The target is a winged helix-turn-helix transcriptional regulator from the Haloarculaceae. The site considered here is a largely helical surface, with hydrophobic side chains at its center and charged and polar groups around its rim.

Target sequence: MSDRATLSETDFSAEQIGDVSCEQIRSEGPTILELFEVLSRSRGLEVLAQFADEAGPWRFKELETQLSIPPNTLTRRLQELEEFGLLTREVRETVPPYVQYTATEGASELQPVLQYLYRWSMRKHGRSTDSTADKVNGNNEIEEQ

Starting minibinder, 78 residues: SRREEALKAFKKAIEEIKELAKNATGEDKKIFNKMHNILVEALEEYEDDFKNNGDDDDYDNFILFLLAFFHLLLKLFS

Predicted structure:
Amino acid sequence: MSDRATLSETDFSAEQIGDVSCEQIRSEGPTILELFEVLSRSRGLEVLAQFADEAGPWRFKELETQLSIPPNTLTRRLQELEEFGLLTREVRETVPPYVQYTATEGASELQPVLQYLYRWSMRKHGRSTDSTADKVNGNNEIEEQ
Amino acid sequence: SRREEALKAFKKAIEEIKELAKNATGEDKKIFNKMHNILVEALEEYEDDFKNNGDDDDYDNFILFLLAFFHLLLKLFS
């Protein structure tokens, strides 16, 4: 309410959004390259995406079944994602014990960025087969015009 | 085919970053060399997965996503 009363361009921009400078990007560069490396592994992005709608917890066997992914590959991807800080791993002391994984807050904050890149890549290369909004927009232009 | 088109674009990206690394100095050269290595390893893993899985369109979408991520990184570092 009070922020709206002082709805000046400076208040909103300076406090809420902040500009990312080229200097900040260069100082953060090693982290984003490490993210790129982790997500570039075979099935790595797919494993992380499994946590997009439900952060977890997910058991190893559930992930293996949902992704139809070789268990050795899944093990490596989960370890890499955990080491980067996108997942946490918990051993449940049941009988028998089992391991489960949950997405961190950092992973949840990253999901919109990854979704934007995914959608952008599909539009850039003209292969949006499930982009109903894009197809509807095109049809709407024809029908609405 | 879509797979052939995606692979051609990926290999082109590998060559582009290789040339950028050759012409760069200092920290930029280290960054571009790392991006090059990441793309080369990704292509090798993708080709191994293709030999084992053959007909999965998800691999093509993955390659296109990596290209988008790569181009975003290029904008950030160039």

The binder lays its second and third helices across this site. Helix 2 runs past target Leu33, Phe36 and Glu37 to a loop bearing Arg41 and Ser42, while helix 3 extends from target Ile25 and Ile32 to Leu117, Trp120 and His125. All structures and effects described here come from computation rather than experiment. Each design makes one substitution in the parent, meaning the best design so far.

The first design makes the substitution F77M near the end of helix 3, where the binder's phenylalanine rests against target Gly29, Ile32 and Leu33. Given F77M, the variant is expected to fall short of the parent in binding the target. No reliable bound structure emerges, so the methionine's contacts are unknown. A glycine leaves room on the surface of a helix, and a flat ring may cover that space better than a flexible chain does. Phe77 stays.

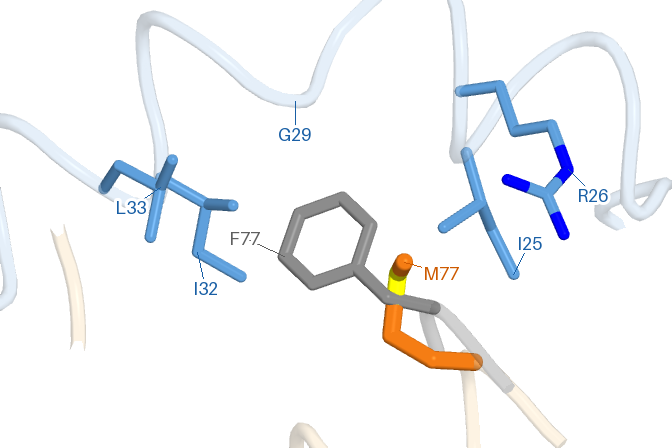
F77M overlaid on the parent's pose, with the old side chain in gray, the new one in orange, and target Ile25, Arg26, Gly29, Ile32 and Leu33 in blue. Here and below, any dashes link polar atoms that lie close in one sampled model; the text goes by what most predictions agree on, which may be fewer bonds.

On helix 2, K34F replaces a lysine that lies against target Leu33 and forms a salt bridge with target Glu37. Predicted engagement of the target by the K34F variant wanes sharply, and the complex cannot be modelled with confidence. Phenylalanine offers a nonpolar surface but no charge, so the loss of the ion pair is a likely cause. The lysine is kept.

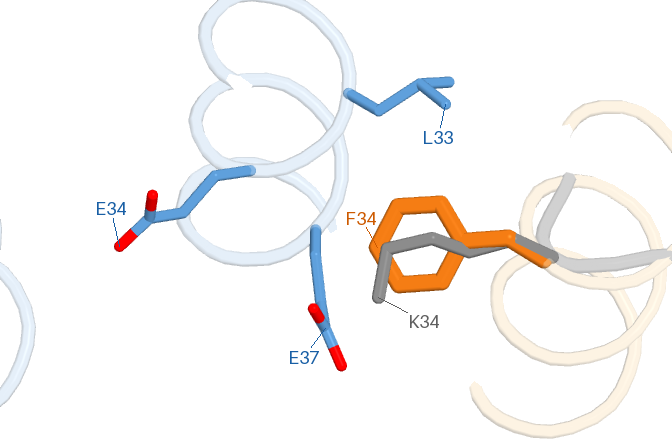
K34F overlaid on the parent's pose, beside target Leu33, Glu34 and Glu37.

L64V alters a helix 3 leucine that contacts target His125 at the edge of the site. With L64V in place, the binder is predicted to underperform the parent. Its placement on the target is uncertain. Valine is shorter than leucine and may fail to reach the histidine, and it is also less favorable in a helix. The parent is unchanged.

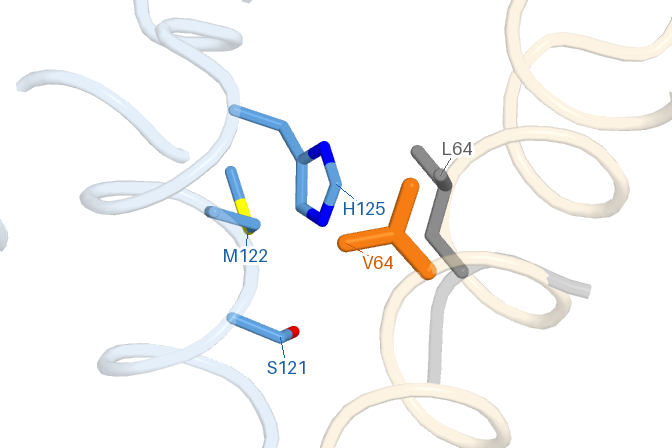
L64V with target Ser121, Met122 and His125.

Y59R changes a helix 3 tyrosine that only grazes target Arg43. Given this substitution, the variant is expected to bind far less well than the parent, and it is set aside. There is no dependable pose to inspect, but the new positive charge may be repelled by Arg43. A position with little direct contact can still be sensitive to charge.

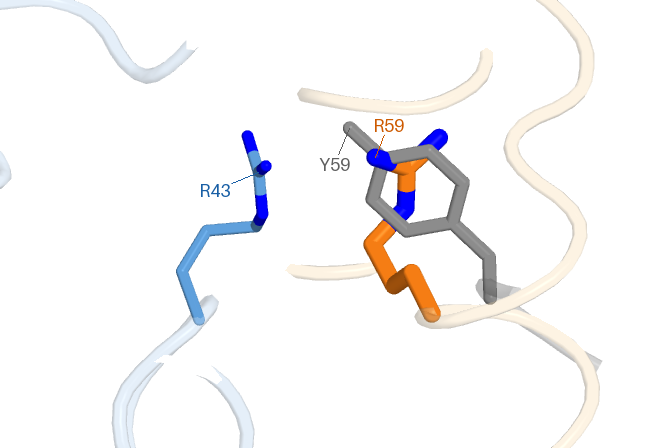
Y59R overlaid on the parent's pose, near target Arg43.

E45K reverses a charge on helix 2. The binder's Glu45 sits against target Arg41 and Ser42, forming a salt bridge with the arginine and a hydrogen bond to the serine's backbone. Computed engagement falls steeply, leaving no well-defined complex. Lysine cannot accept a hydrogen bond and would face a like charge, so it probably forfeits both interactions. Glu45 remains.

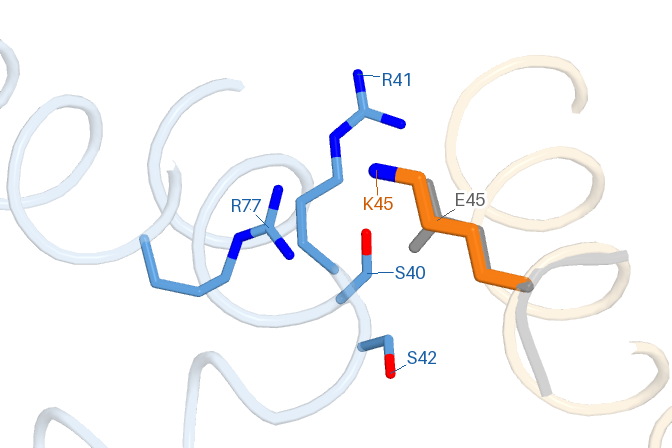
E45K overlaid on the parent's pose, with target Ser40, Arg41, Ser42 and Arg77.

A68V adds two methyl groups to a helix 3 alanine that lies against target Trp120. With valine in place, the binder is predicted to trail the parent by a wide margin. The new contacts cannot be assigned with any assurance. A plausible reading is that alanine lets the helix approach the bulky indole closely, whereas a branched side chain holds it away. The alanine is retained.

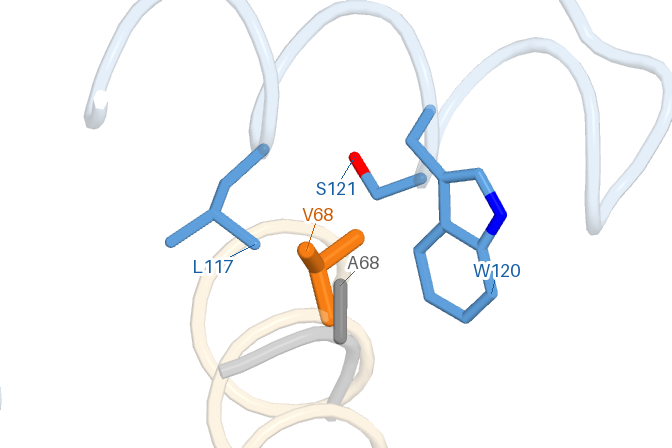
A68V overlaid on the parent's pose, with target Leu117, Trp120 and Ser121.

L76I exchanges a leucine for its isomer near the end of helix 3, where it touches target Ile25. Given L76I, the variant is expected to surpass the parent in binding the target. Isoleucine meets the same Ile25, and the binder shifts on the target. Moving the branch point may allow a better fit, although the unchanged partner does not itself explain the gain. This design becomes the parent.

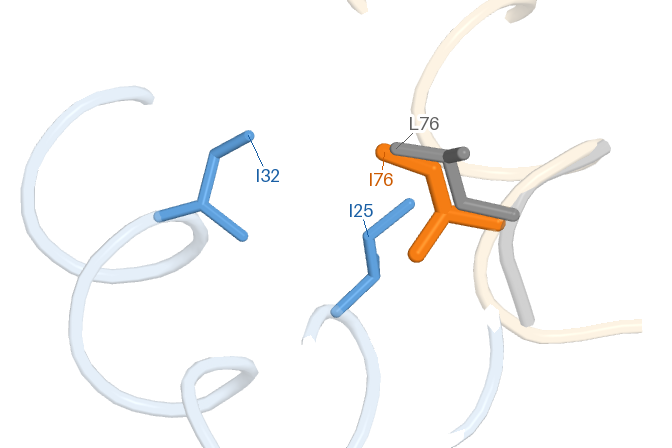
L76I with target Ile25 and Ile32.

F69S removes a ring from the middle of helix 3, one that has contacted target Leu35, Phe36 and Leu117 from the start. Modelled engagement by the F69S variant weakens greatly, and no trustworthy binding arrangement is found. Serine would probably leave a cavity and put a hydroxyl among nonpolar groups, both costly at the center of an interface. Phe69 is kept.

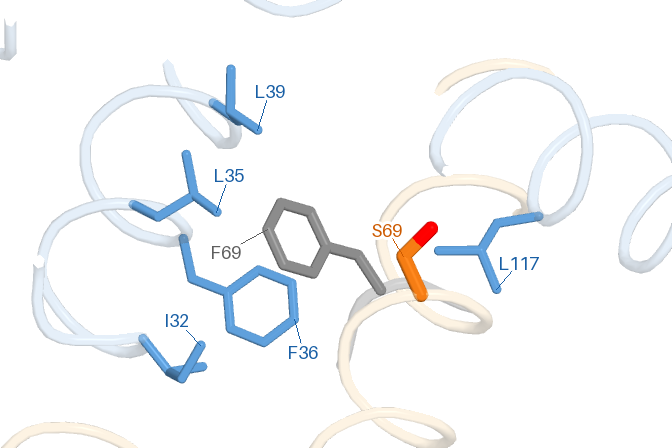
F69S with target Ile32, Leu35, Phe36, Leu39 and Leu117.

At the next binder position, F70W enlarges a ring that leans on target Phe36. With tryptophan in place, predicted binding is far below that of the parent, which therefore stands. The model does not settle on a convincing complex. The indole may simply be too large for the space beside Phe36, even though it preserves aromatic character.

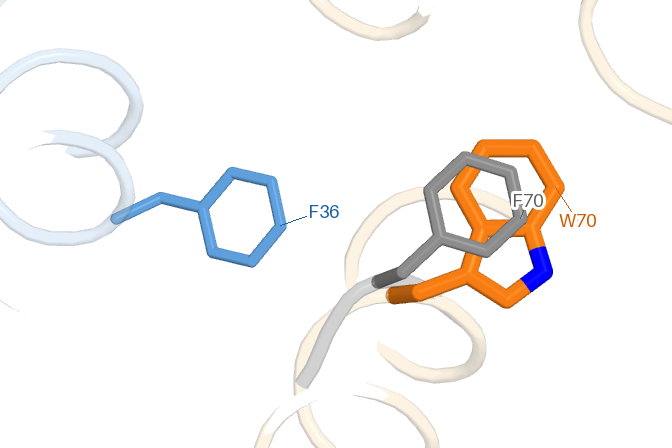
F70W beside target Phe36.

Binder Leu39 contacts the same target Phe36 from helix 2, and L39V shortens it. Given L39V, the variant is expected to fall far short of the parent in binding. Where the valine would sit is unresolved, but its shorter reach and its branching near the backbone could both loosen the packing around the target ring. The leucine stays.

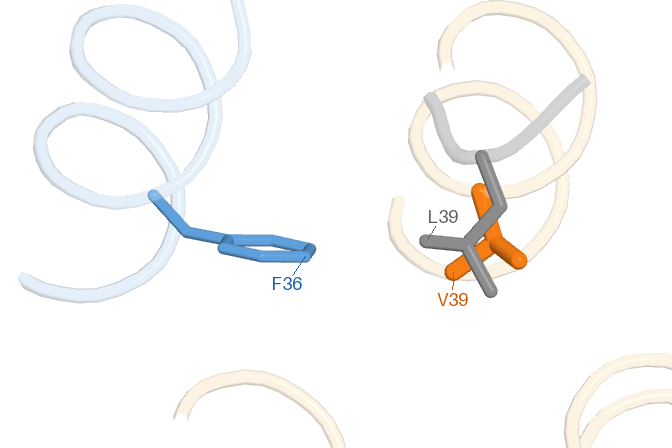
L39V beside target Phe36.

F70L puts an aliphatic side chain in place of the helix 3 ring that contacts target Phe36. Engagement by the F70L variant is predicted to drop markedly. The leucine makes only glancing contact with Phe36. Taken with F70W, this suggests that hydrophobicity alone is insufficient and that the size and shape of the phenyl ring matter. The substitution is discarded.

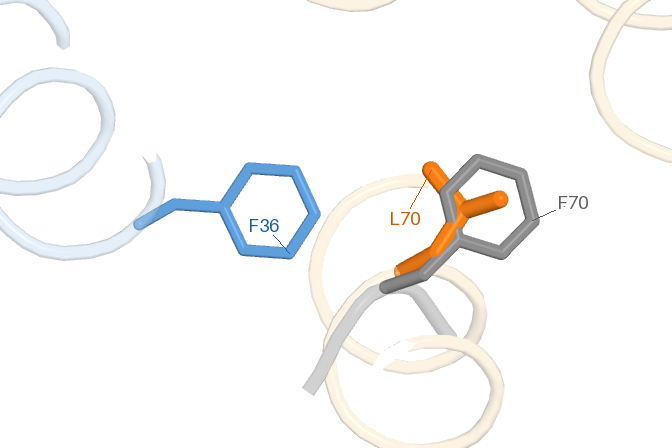
F70L beside target Phe36.

L64Y places an aromatic ring where the binder's leucine meets target His125. With L64Y in place, the binder is predicted to outbind the parent. Tyrosine keeps His125 as its partner and probably offers the imidazole a broader, flatter surface. This reading also fits the loss with valine, which has less reach and less surface than leucine. The new parent carries L64Y and L76I.

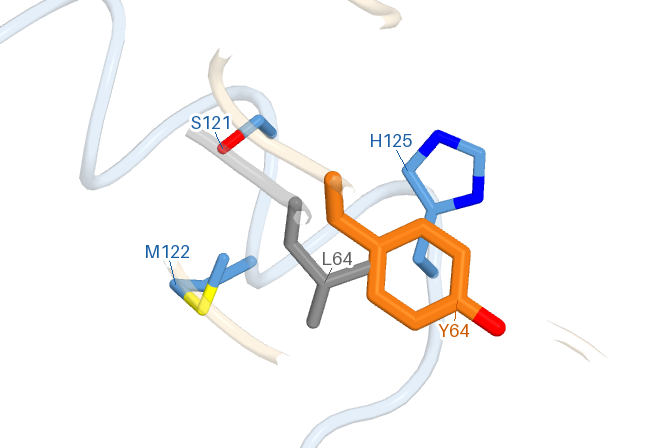
L64Y with target Ser121, Met122 and His125.

I31F likewise introduces a ring, replacing a helix 2 isoleucine that touches target Leu33. Given I31F, the variant is expected to bind much more weakly than the parent. The phenylalanine still meets Leu33, but binder Phe69 loses its contact with target Ile32. Extra bulk at the margin may thus disturb the seating of the central residues. Ile31 is retained.

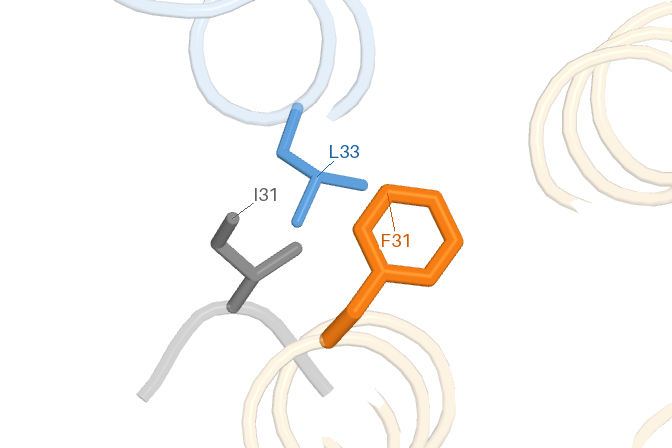
I31F beside target Leu33.

L39V is now made in the parent that contains Tyr64, again shortening the binder leucine that rests on target Phe36. Computed engagement wanes. Here the valine can be placed and does touch Phe36, but binder Phe62 loses contact with target Ser40, which suggests a packing change that spreads to helix 3. Leucine is preferred in both backgrounds and is kept.

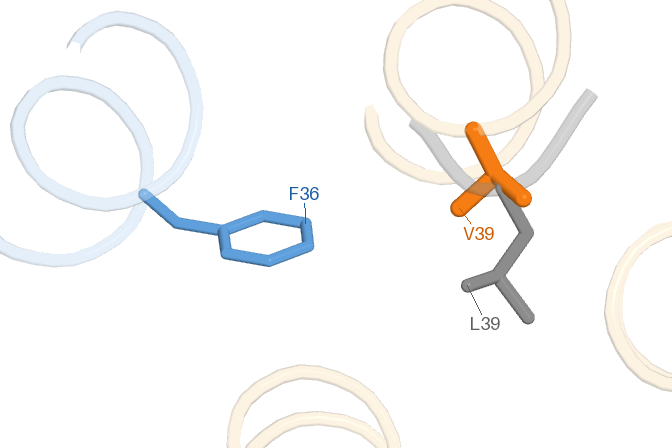
L39V in the Tyr64 background, beside target Phe36.

A42S adds a hydroxyl to a helix 2 alanine that scarcely reaches target Ser40. With A42S in place, the binder is predicted to bind better than the parent. The new serine packs against Ser40 and forms a hydrogen bond to its backbone, while binder Leu66 gains a contact with target Phe36. The hydroxyl probably supplies a partner for a backbone group without crowding its neighbors. A42S joins L64Y and L76I in the parent.

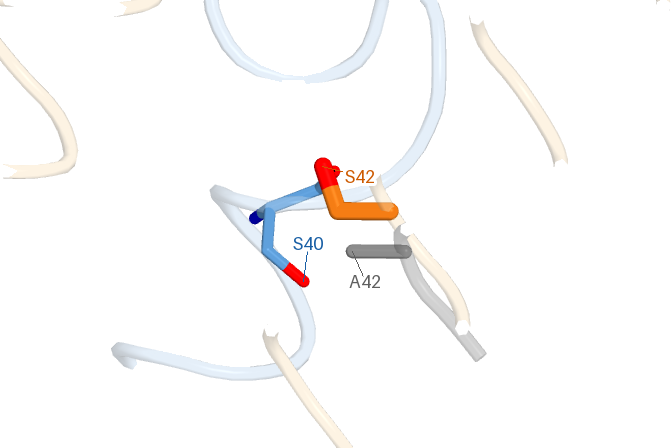
A42S beside target Ser40.

K34R exchanges one basic residue for another at the binder position that contacts target Leu33 and pairs with target Glu37. Predicted engagement by the K34R variant persists essentially unchanged. Arginine preserves both interactions, and binder Met35 picks up a contact with Leu33 to no evident benefit. Set against K34F, this implies that positive charge matters more than which residue supplies it. The parent keeps its lysine.

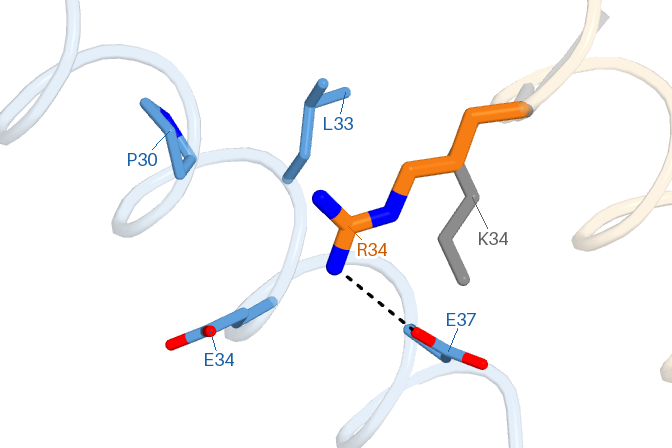
K34R with target Pro30, Leu33, Glu34 and Glu37.

F70A cuts the binder ring that lies against target Phe36 back to a methyl group. With alanine in place, the binder is expected to underperform the parent severely. Ala70 still touches Phe36, and binder Tyr59 now packs against target Arg43. However, binder Glu41 loses its salt bridge to target Arg41, and binder Phe62 and Leu66 part from target Ser40 and Phe36, respectively. Since tryptophan and leucine also fare poorly, phenylalanine may act as a spacer of just the size to seat both helices. Phe70 stays.

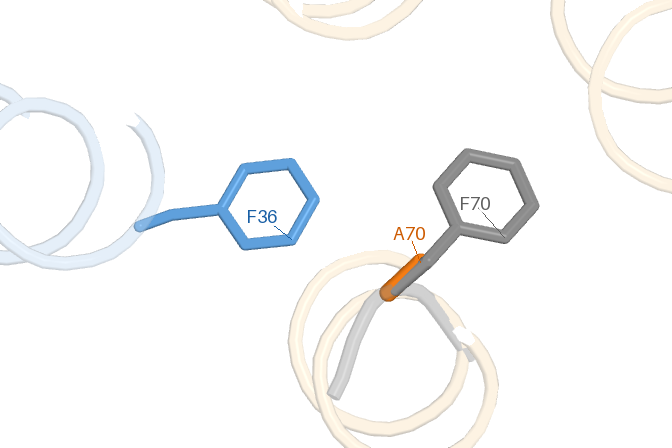
F70A beside target Phe36.

The best design overall combines A42S, L64Y and L76I. It is predicted to bind far better than the starting design, and its interface is modelled with confidence.

Final sequence: SRREEALKAFKKAIEEIKELAKNATGEDKKIFNKMHNILVESLEEYEDDFKNNGDDDDYDNFIYFLLAFFHLLLKIFS

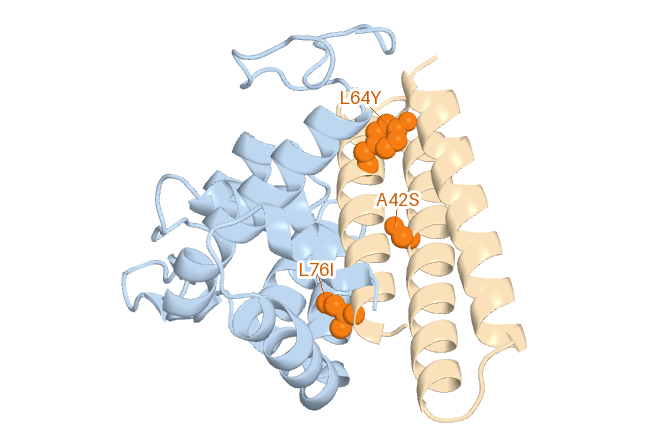
The whole final complex, with the target in pale blue, the binder in pale orange, and the side chains changed by A42S, L64Y and L76I as orange spheres.

The predictions favor a binder that surrounds target Phe36 with closely fitted hydrophobic side chains, supplied here by Ile38, Leu39, Leu66, Phe69, Phe70 and Leu73. Among those varied, leucine is preferred at 39 and phenylalanine at 69 and 70. Binder Phe62 and Phe65 extend this surface toward target Leu45, though neither is tested by substitution. Farther out, the favored binder residues are tyrosine at 64 against target His125, a small alanine at 68 against Trp120, isoleucine at 76 against Ile25, and phenylalanine at 77 over Gly29 and Ile32.

Along the polar rim, the predictions favor lysine or arginine at binder position 34 for target Glu37, serine at 42 for the backbone of target Ser40, and glutamate at 45 for target Arg41 and the backbone of target Ser42. They disfavor positive charge at binder positions 45 and 59, near the target's arginines, as well as added bulk at 31, 68 or 70 and smaller side chains at 39, 64, 69, 70 or 77. The predicted gains come from leaving the hydrophobic center and the salt bridges intact while refining shape and hydrogen bonding around them.